Scientist: The target is a PadR family DNA-binding transcriptional regulator from Acidobacteriota: MSDEVKLSHTAAMILQAVNIGYLYGFSVMELTGLPSGTVYPALRRLERDGLIRSQWEKQSLADEELRPPRKYYKLTRTGERAIVVVLKRYPLLAKLTPASEESLSKELPA

The starting binder is a nanobody, numbered sequentially along its chain: QVQLVESGGGLVQPGGSLRLSCVDSRSLSWLYVSNWYRQAPGKERELVAALSTNDDATYADSVKGRFTISRDNAKNTVYLQMRDLKPEDTAVYYCNLSFRNYPGSGPWGQGTQVTVSS

Backbone model:
């Protein structure tokens, strides 16, 4: 069960985006070029299937930034194992630019 | 910007205990690997403890069984509980957040001094 991952190319791309540091829906959209109507349902399915887990940021942080709270995502252990399979099947996904130290600052928004 | 502030260091006798704290001003440390490093005078910075994004802890051999890394997400704080301290634990201790698979990639605190001497 956990050794075989049945992910569409779209779901695989979104899982890889999270793996390389794009941790909320809008940043995944910017990396992948996919619309919200594709990205958010895929994130929901990935979470239902146990490959990622989400949590809302604290309201106080969003208030300091004068914006609605973001929902952040990270890989579960199952998701980490799935990435190995994803990158074997879709090796070009390894070429996506990972989040950097500066991107870490952007991911923890000002 | 992410700002990390360490505290809890000080002077302690051998066999003593200290609890280091690292407060993450942005409250998002739960998304990243949380790391404690240390640097003794004349030595290179070394990883002491890491807490994965899935809460798996790893430790340098020199501190296993004596140090415990943990996270309190409600307080936005990563801890290093140090017990049975030895003179060789004397160092500046640094908190660091990193992306998975990119050690040392994220922000660092300014460090807190731990001195173990009789």
């Amino acid at each position: 069960m956990s050794d075989e991952v049945k992910l569409s190319h779209t779901a695989a791309m979104i899982l890889q985006a999270v793996n390389i540091g794009y941790l909320y829906g809008f940043s995944v959209m910017e990396l992948t070029g996919l619309p919200s109507g594709t990205v958010y349902p895929a994130l929901r399915r990935l979470e239902r299937d146990g490959l990622i887990r989400s949590q809302w940021e604290k309201q106080s942080l969003a208030d300091e930034e004068l914006r609605p709270p973001r929902k952040y995502y990270k890989l579960t252990r199952t998701g980490e194992r799935a990435i190995v399979v994803v990158l074997k099947r879709y090796p070009l996904l390894a070429k996506l630019t990972p989040a950097s130290e500066e991107s870490l600052s952007k991911e923890l928004p000002a | 910007q992410v700002q990390l502030v360490e505290s809890g260091g000080g002077l302690v006798q051998p066999g003593g205990s200290l609890r280091l704290s690292c407060v993450d001003s942005r409250s998002l440390s739960w998304l990243y690997v949380s790391n404690w490093y240390r640097q003794a005078p004349g030595k290179e910075r070394e990883l002491v403890a890491a807490l994965s994004t899935n809460d798996d802890a790893t430790y340098a051999d020199s501190v296993k069984g004596r140090f415990t890394i943990s996270r309190d997400n409600a307080k936005n704080t990563v801890y290093l509980q140090m017990r049975d301290l030895k003179p060789e634990d004397t160092a500046v201790y640094y908190c660091n957040l990193s992306f998975r698979n990119y050690p040392g990639s994220g922000p660092w605190g300014q460090g807190t001094q731990v001195t173990v001497s009789s």

How does it sit?

Colleague: Every structure and binding effect here comes from computation, not measurement. In CDR1, Leu28, Trp30 and Leu31 gather around the target's Tyr72, while Arg26 pairs with its Glu65. In CDR2, Asn54 and Asp56 meet the target helix bearing Arg77 and Glu80. In CDR3, Arg100 reaches the target's Asn19 and Glu80, and Phe99 lies against its Gly21 and Leu104.

Scientist: Each mutant is compared with the incumbent, the best design so far. What about D55G in CDR2 with N101G in CDR3?

Colleague: The predicted effect is negative. Neither position holds a lasting target contact before or after, so contacts don't explain it. Glycine may make the loops too flexible.

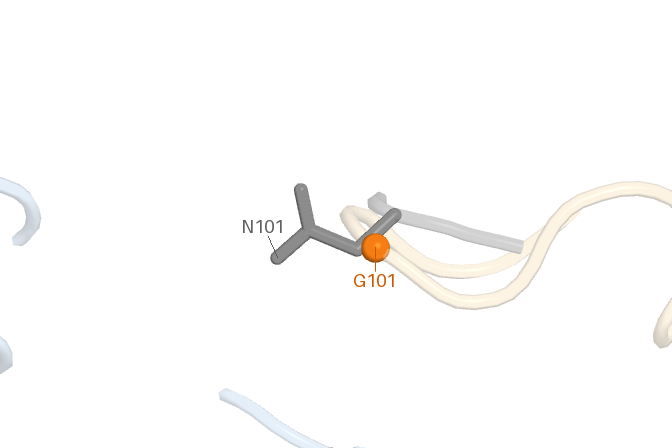
N101G, with no target residue near enough to draw; close-ups show old side chains in gray, new ones in orange and target residues in blue. Only one of the repeated predictions is pictured each time, with dashes for its possible hydrogen bonds; only those that persist from model to model count as bonds in the text.

Scientist: And N54H with R100K?

Colleague: That is predicted to boost binding, and it becomes the incumbent. His54 gives up asparagine's hydrogen bonds to the backbone of target Leu75 and Arg77, but keeps the one to Glu80 and rests against that residue. Lys100 preserves arginine's links to target Asn19 and Glu80 while nestling against Asn19. Either replacement could be responsible.

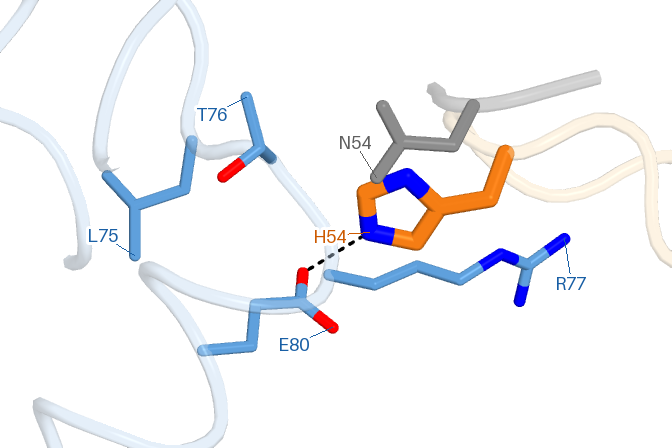
N54H beside target Leu75, Thr76, Arg77 and Glu80.

Scientist: Keeping those, what do K100T and S105W do in CDR3?

Colleague: They are computed to be unfavorable. Trp105 covers target Ser100, Glu101 and Leu104, where serine only grazed Leu104. But short, neutral threonine loses lysine's hydrogen bond to target Asn19 and salt bridge to Glu80, which probably outweighs the added surface.

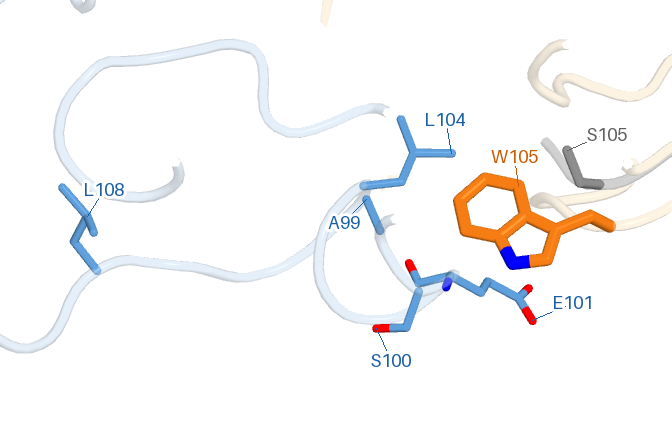
S105W near target Ser100, Glu101 and Leu104.

Scientist: Suppose CDR3 gets smaller side chains, Y102V and S105G.

Colleague: The predicted effect is neutral, so the incumbent stays. Tyrosine lay along target Pro98, Ser100 and Glu101, whereas valine just brushes Glu101. Position 105 remains marginal. The tyrosine's contacts therefore seem dispensable in this combination.

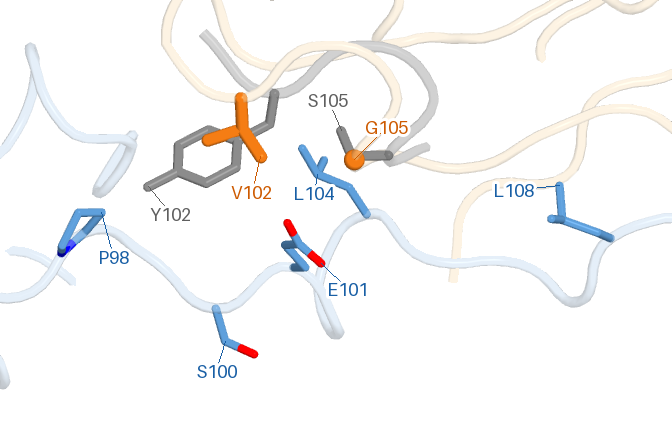
Y102V and S105G near target Pro98, Ser100, Glu101 and Leu104.

Scientist: How about W30V with H54F?

Colleague: The predicted effect is strongly negative, and the nanobody cannot be placed reliably. Trp30 had spread over the target's strand residues Ser54, Gln55, Tyr72 and Lys74, too broad a surface for valine. Phenylalanine cannot make histidine's hydrogen bond to target Glu80. Both losses are plausible causes, but the new contacts are unknown.

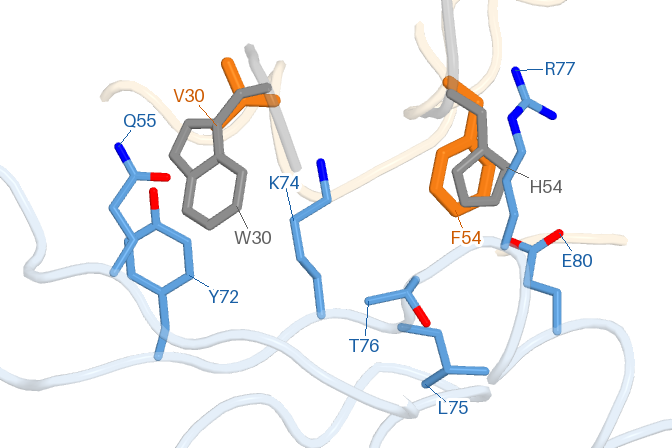
W30V and H54F with target Gln55, Tyr72, Lys74, Arg77 and Glu80.

Scientist: What happens with F99H and K100L?

Colleague: They are predicted to diminish binding sharply. His99 still meets target Leu104 and touches Gly21 instead of Ser100, but it is more polar than phenylalanine. Leu100 only skims target Asn19 and Glu80, and has no way to form lysine's hydrogen bond or salt bridge.

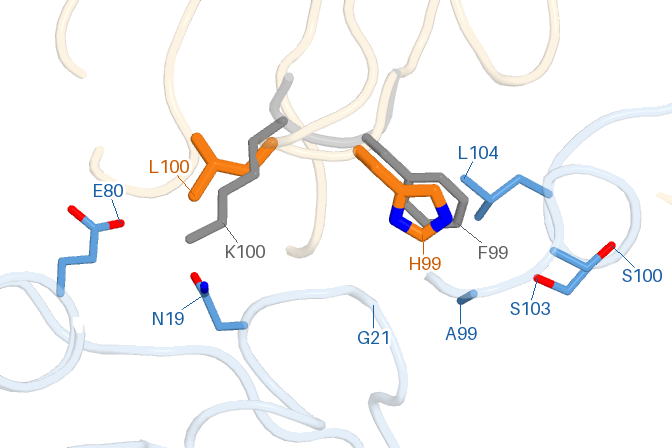
F99H and K100L among target Asn19, Gly21, Glu80 and Leu104.

Scientist: And the aromatic replacements L31F and S105Y?

Colleague: Computed to be very unfavorable. Leu31 touched both Leu23 and Tyr72 on the target, while phenylalanine keeps only Tyr72. The binder's Leu28 and Tyr32 also lose their hold on that patch, suggesting the ring disrupts a close fit. Tyr105 trades a faint touch on target Leu104 for contact with Glu101.

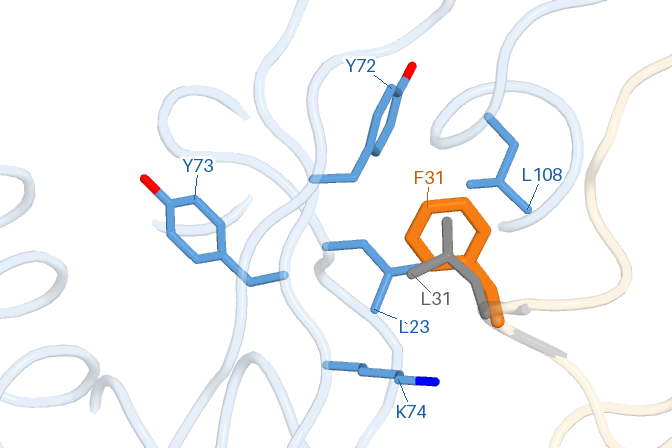
L31F next to target Leu23 and Tyr72.

Scientist: Earlier in CDR1, what of R26L and S27K?

Colleague: Here the predicted effect is negative. Leu26 finds target Leu108 and escapes the like charges of Arg67 and Arg70, but forfeits arginine's salt bridge to Glu65. Serine rested on target Lys58; Lys27 leaves it, perhaps repelled, and hardly reaches Ser60.

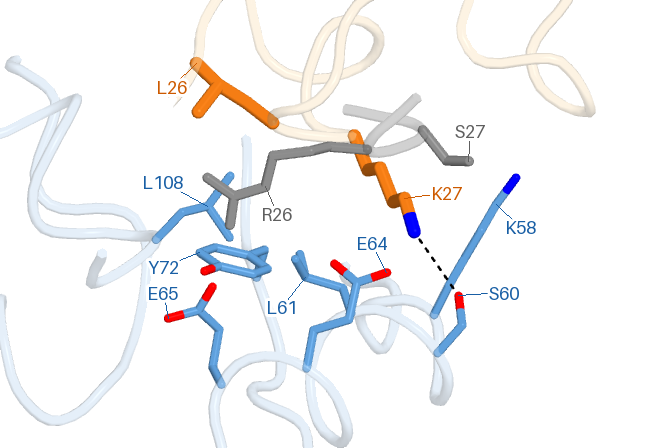
R26L and S27K near target Lys58, Ser60, Glu65 and Leu108.

Scientist: What if L28D and W30D go in together?

Colleague: That is predicted to diminish binding greatly, leaving no trustworthy placement. Both original side chains leaned on target Tyr72. Small, charged aspartates are costly to bury and are presumably poor cover for an aromatic ring.

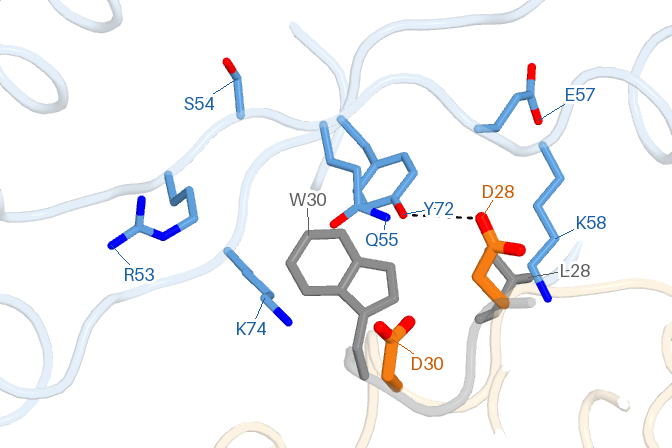
L28D and W30D with target Gln55, Tyr72 and Lys74.

Scientist: And R26L paired with W30N?

Colleague: It is computed to be highly unfavorable. Asn30 retains the backbone hydrogen bond to target Lys74 and adds a bond to Gln55, but the indole's broad contact is gone. Leu26 stays on target Leu61 without the Glu65 salt bridge. This fares worse than the other R26L mutant, which points toward the missing tryptophan.

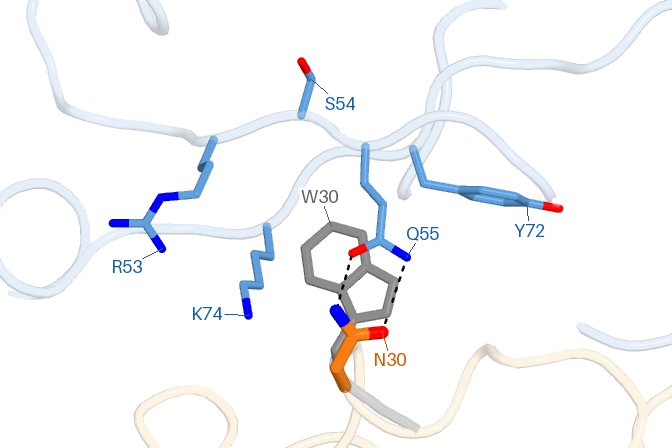
W30N facing target Gln55, Tyr72 and Lys74.

Scientist: How does H54L fare with K100R, which restores the original arginine?

Colleague: The pair is predicted to diminish binding. Arg100 bonds to target Asn19 and Glu80, much as lysine does. Leu54 occupies histidine's place against target Thr76, Arg77 and Glu80 but cannot hydrogen-bond to the glutamate. That may matter, though the arginine could contribute too.

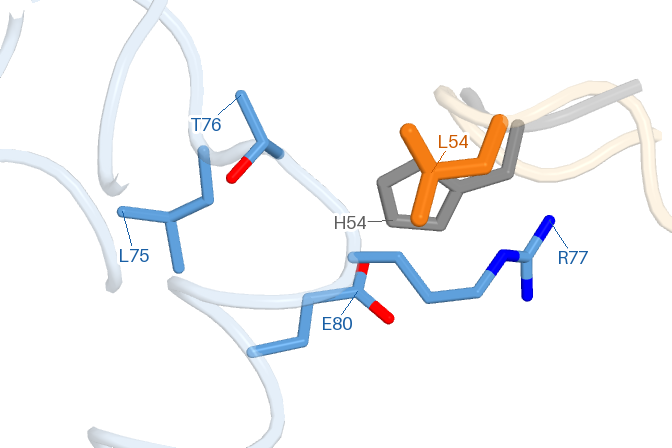
H54L against target Thr76, Arg77 and Glu80.

Scientist: Consider T53K in CDR2 with Y102L.

Colleague: The predicted effect is markedly negative. Lys53 keeps threonine's backbone hydrogen bond to target Lys74, but now lays a positive side chain against that lysine. Leu102 drops the tyrosine's contacts, and the binder's Lys100 loses its salt bridge to target Glu80. Since valine at 102 was tolerated earlier, Lys53 is the likelier cause.

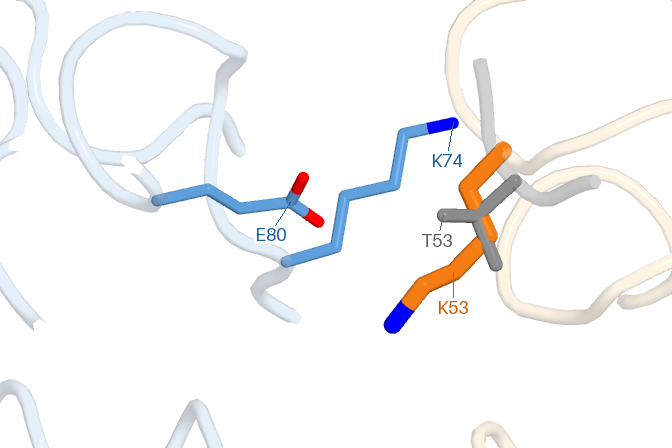
T53K near target Lys74 and Glu80.

Scientist: What about H54R with G106S in CDR3?

Colleague: Those are computed to be unfavorable. Arg54 turns histidine's hydrogen bond with target Glu80 into a salt bridge, but sits close to the positive Arg77. The binder's Asp56 and Lys100 lose their own bridges to Arg77 and Glu80, so one new ion pair may displace established ones. Ser106 grazes target Glu101, where glycine made no lasting contact.

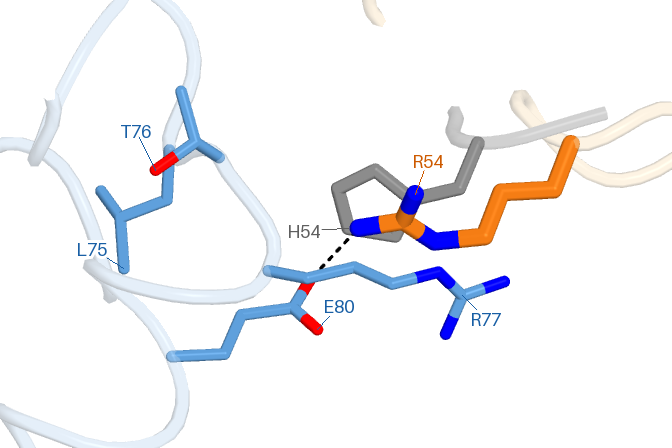
H54R beside target Arg77 and Glu80.

Scientist: And S27E with L31F?

Colleague: Their predicted effect is negative, and the nanobody shifts. Glu27 touches target Lys58 as serine did, without forming a salt bridge. Phe31 exchanges target Leu23 for Leu108, and the binder's Leu28 and Tyr32 again let go of Tyr72 and Leu23. The repetition suggests phenylalanine fits poorly here.

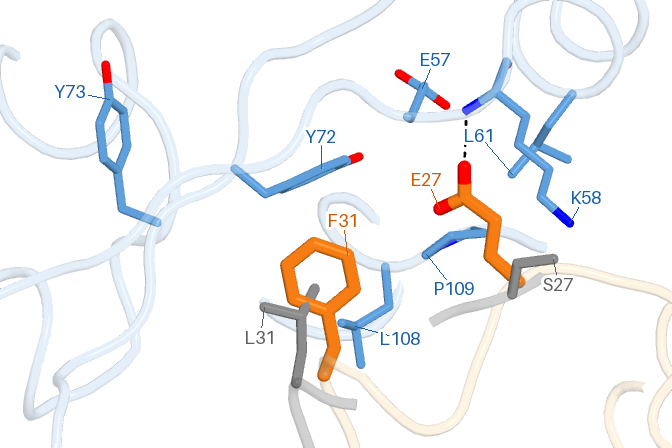
S27E and L31F near target Lys58, Tyr72 and Leu108.

Scientist: What comes of W30D with K100H?

Colleague: They are predicted to diminish binding severely, and the binder again moves. Of tryptophan's contacts, Asp30 retains only the backbone bond to target Lys74. His100 touches target Glu80 but lacks lysine's salt bridge and its bond to Asn19. Anchors in both CDR1 and CDR3 appear weakened.

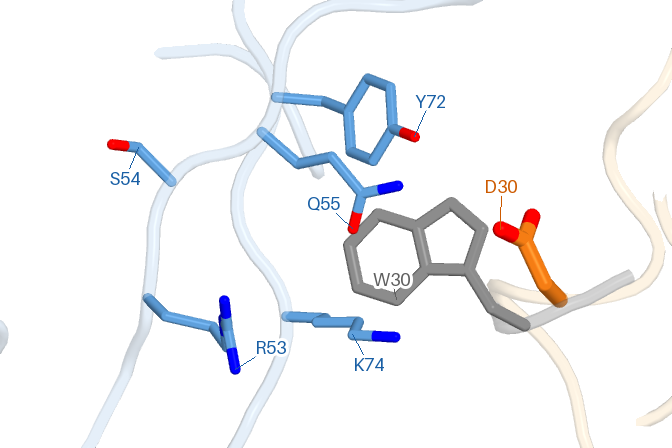
W30D facing target Gln55, Tyr72 and Lys74.

Scientist: How about L28Q and Y102R?

Colleague: The predicted effect is positive, making this the incumbent. Arg102 replaces tyrosine's surface contacts with a hydrogen bond to the backbone of target Ala99, a natural partner for arginine's donor groups. Gln28 only brushes target Tyr72, where leucine sat firmly. The arginine looks the likelier source of the gain, though it isn't isolated.

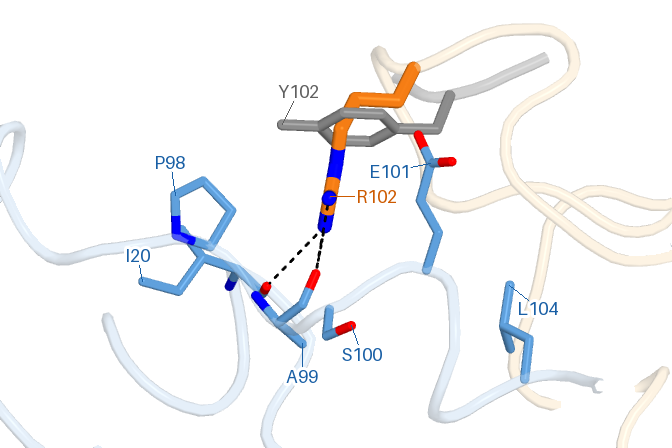
Y102R by target Pro98, Ala99, Ser100 and Glu101.

Scientist: On that background, what do H54Y and F99T do?

Colleague: They are computed to be strongly unfavorable. Tyr54 loses histidine's hydrogen bonds to target Arg77 and Glu80. Thr99 abandons phenylalanine's whole patch, target Gly21, Ala99, Ser100 and Leu104, probably for lack of size. The binder's Arg102 also switches from target Ala99 to a salt bridge with Glu101.

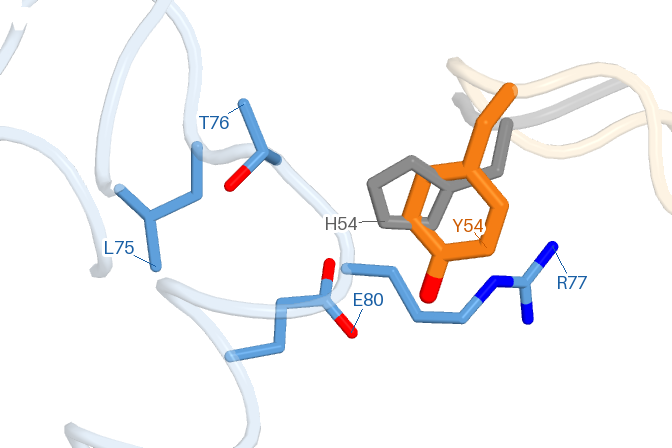
H54Y near target Thr76, Arg77 and Glu80.

Scientist: And Q28L, returning to leucine, with Y32L?

Colleague: That is predicted to boost binding, so both replacements enter the incumbent. Leu28 regains the contact with target Tyr72 that glutamine had loosened. Leu32 touches target Leu23 and Leu104 more lightly than tyrosine did, so its own contacts explain little. Elsewhere, framework Asn76 gains a hydrogen bond to target Lys58, and Lys100 gains one to the backbone of target Asn19 while losing its Glu80 salt bridge.

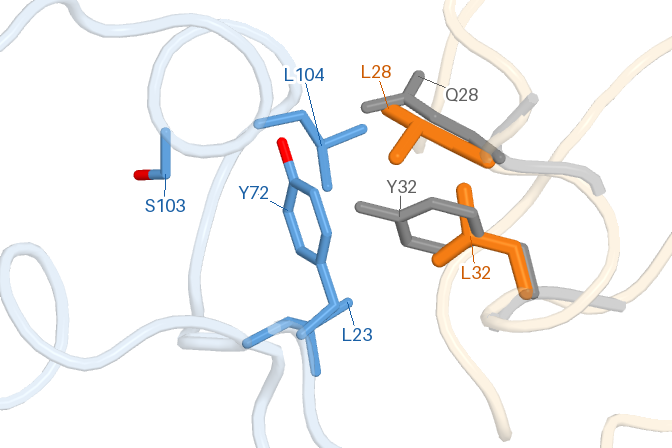
Q28L and Y32L with target Leu23, Tyr72 and Leu104.

Scientist: What if tyrosine returns through L32Y, together with G106S?

Colleague: The combination is computed to be unfavorable. Tyr32 presses more fully on target Leu23 and Leu104, and both it and Ser106 reach Leu108. However, the binder shifts: its Asn76 releases target Lys58, and its Phe99 leaves target Ala99 and Ser100. The extra local contact may come at the expense of the overall fit.

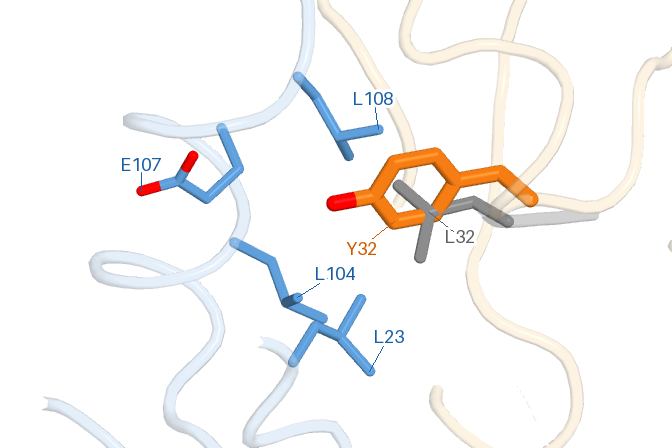
L32Y near target Leu23, Leu104 and Leu108.

Scientist: Which design is best overall?

Colleague: The one carrying Y32L, N54H, R100K and Y102R. Its predicted binding is far better than the starting design's, and its interface is modelled with confidence.

Its sequence is: QVQLVESGGGLVQPGGSLRLSCVDSRSLSWLLVSNWYRQAPGKERELVAALSTHDDATYADSVKGRFTISRDNAKNTVYLQMRDLKPEDTAVYYCNLSFKNRPGSGPWGQGTQVTVSS

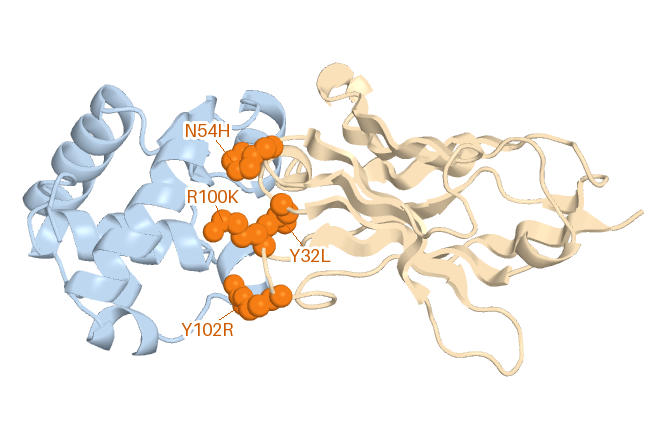
The final complex, with the target pale blue, the binder pale orange and side chains that differ from the start as orange spheres.

Scientist: So what does this target want from a binder?

Colleague: Because the replacements came in pairs, individual preferences are inferences. The predictions favor a hydrophobic CDR1 cluster around target Tyr72: tryptophan at 30, also covering Gln55 and Lys74, with leucines at 28 and 31. They lean toward leucine at 32, and toward keeping Arg26 for target Glu57 and Glu65.

In CDR2, they favor Thr53 with its backbone bond to target Lys74, a compact hydrogen-bonding histidine at 54 for target Glu80, and Asp56 opposite target Arg77. In CDR3, they favor phenylalanine at 99 against target Gly21 and Leu104, a long positive side chain such as lysine at 100 for target Asn19 and Glu80, and arginine at 102 bonding to the backbone of target Ile20 and Ala99.

They argue against shrinking Trp30 or Phe99, enlarging Leu31, removing the charge at 100, and placing positive side chains beside the target's Lys58, Lys74 or Arg77. Added contacts tend not to pay when they come with the loss of these anchors.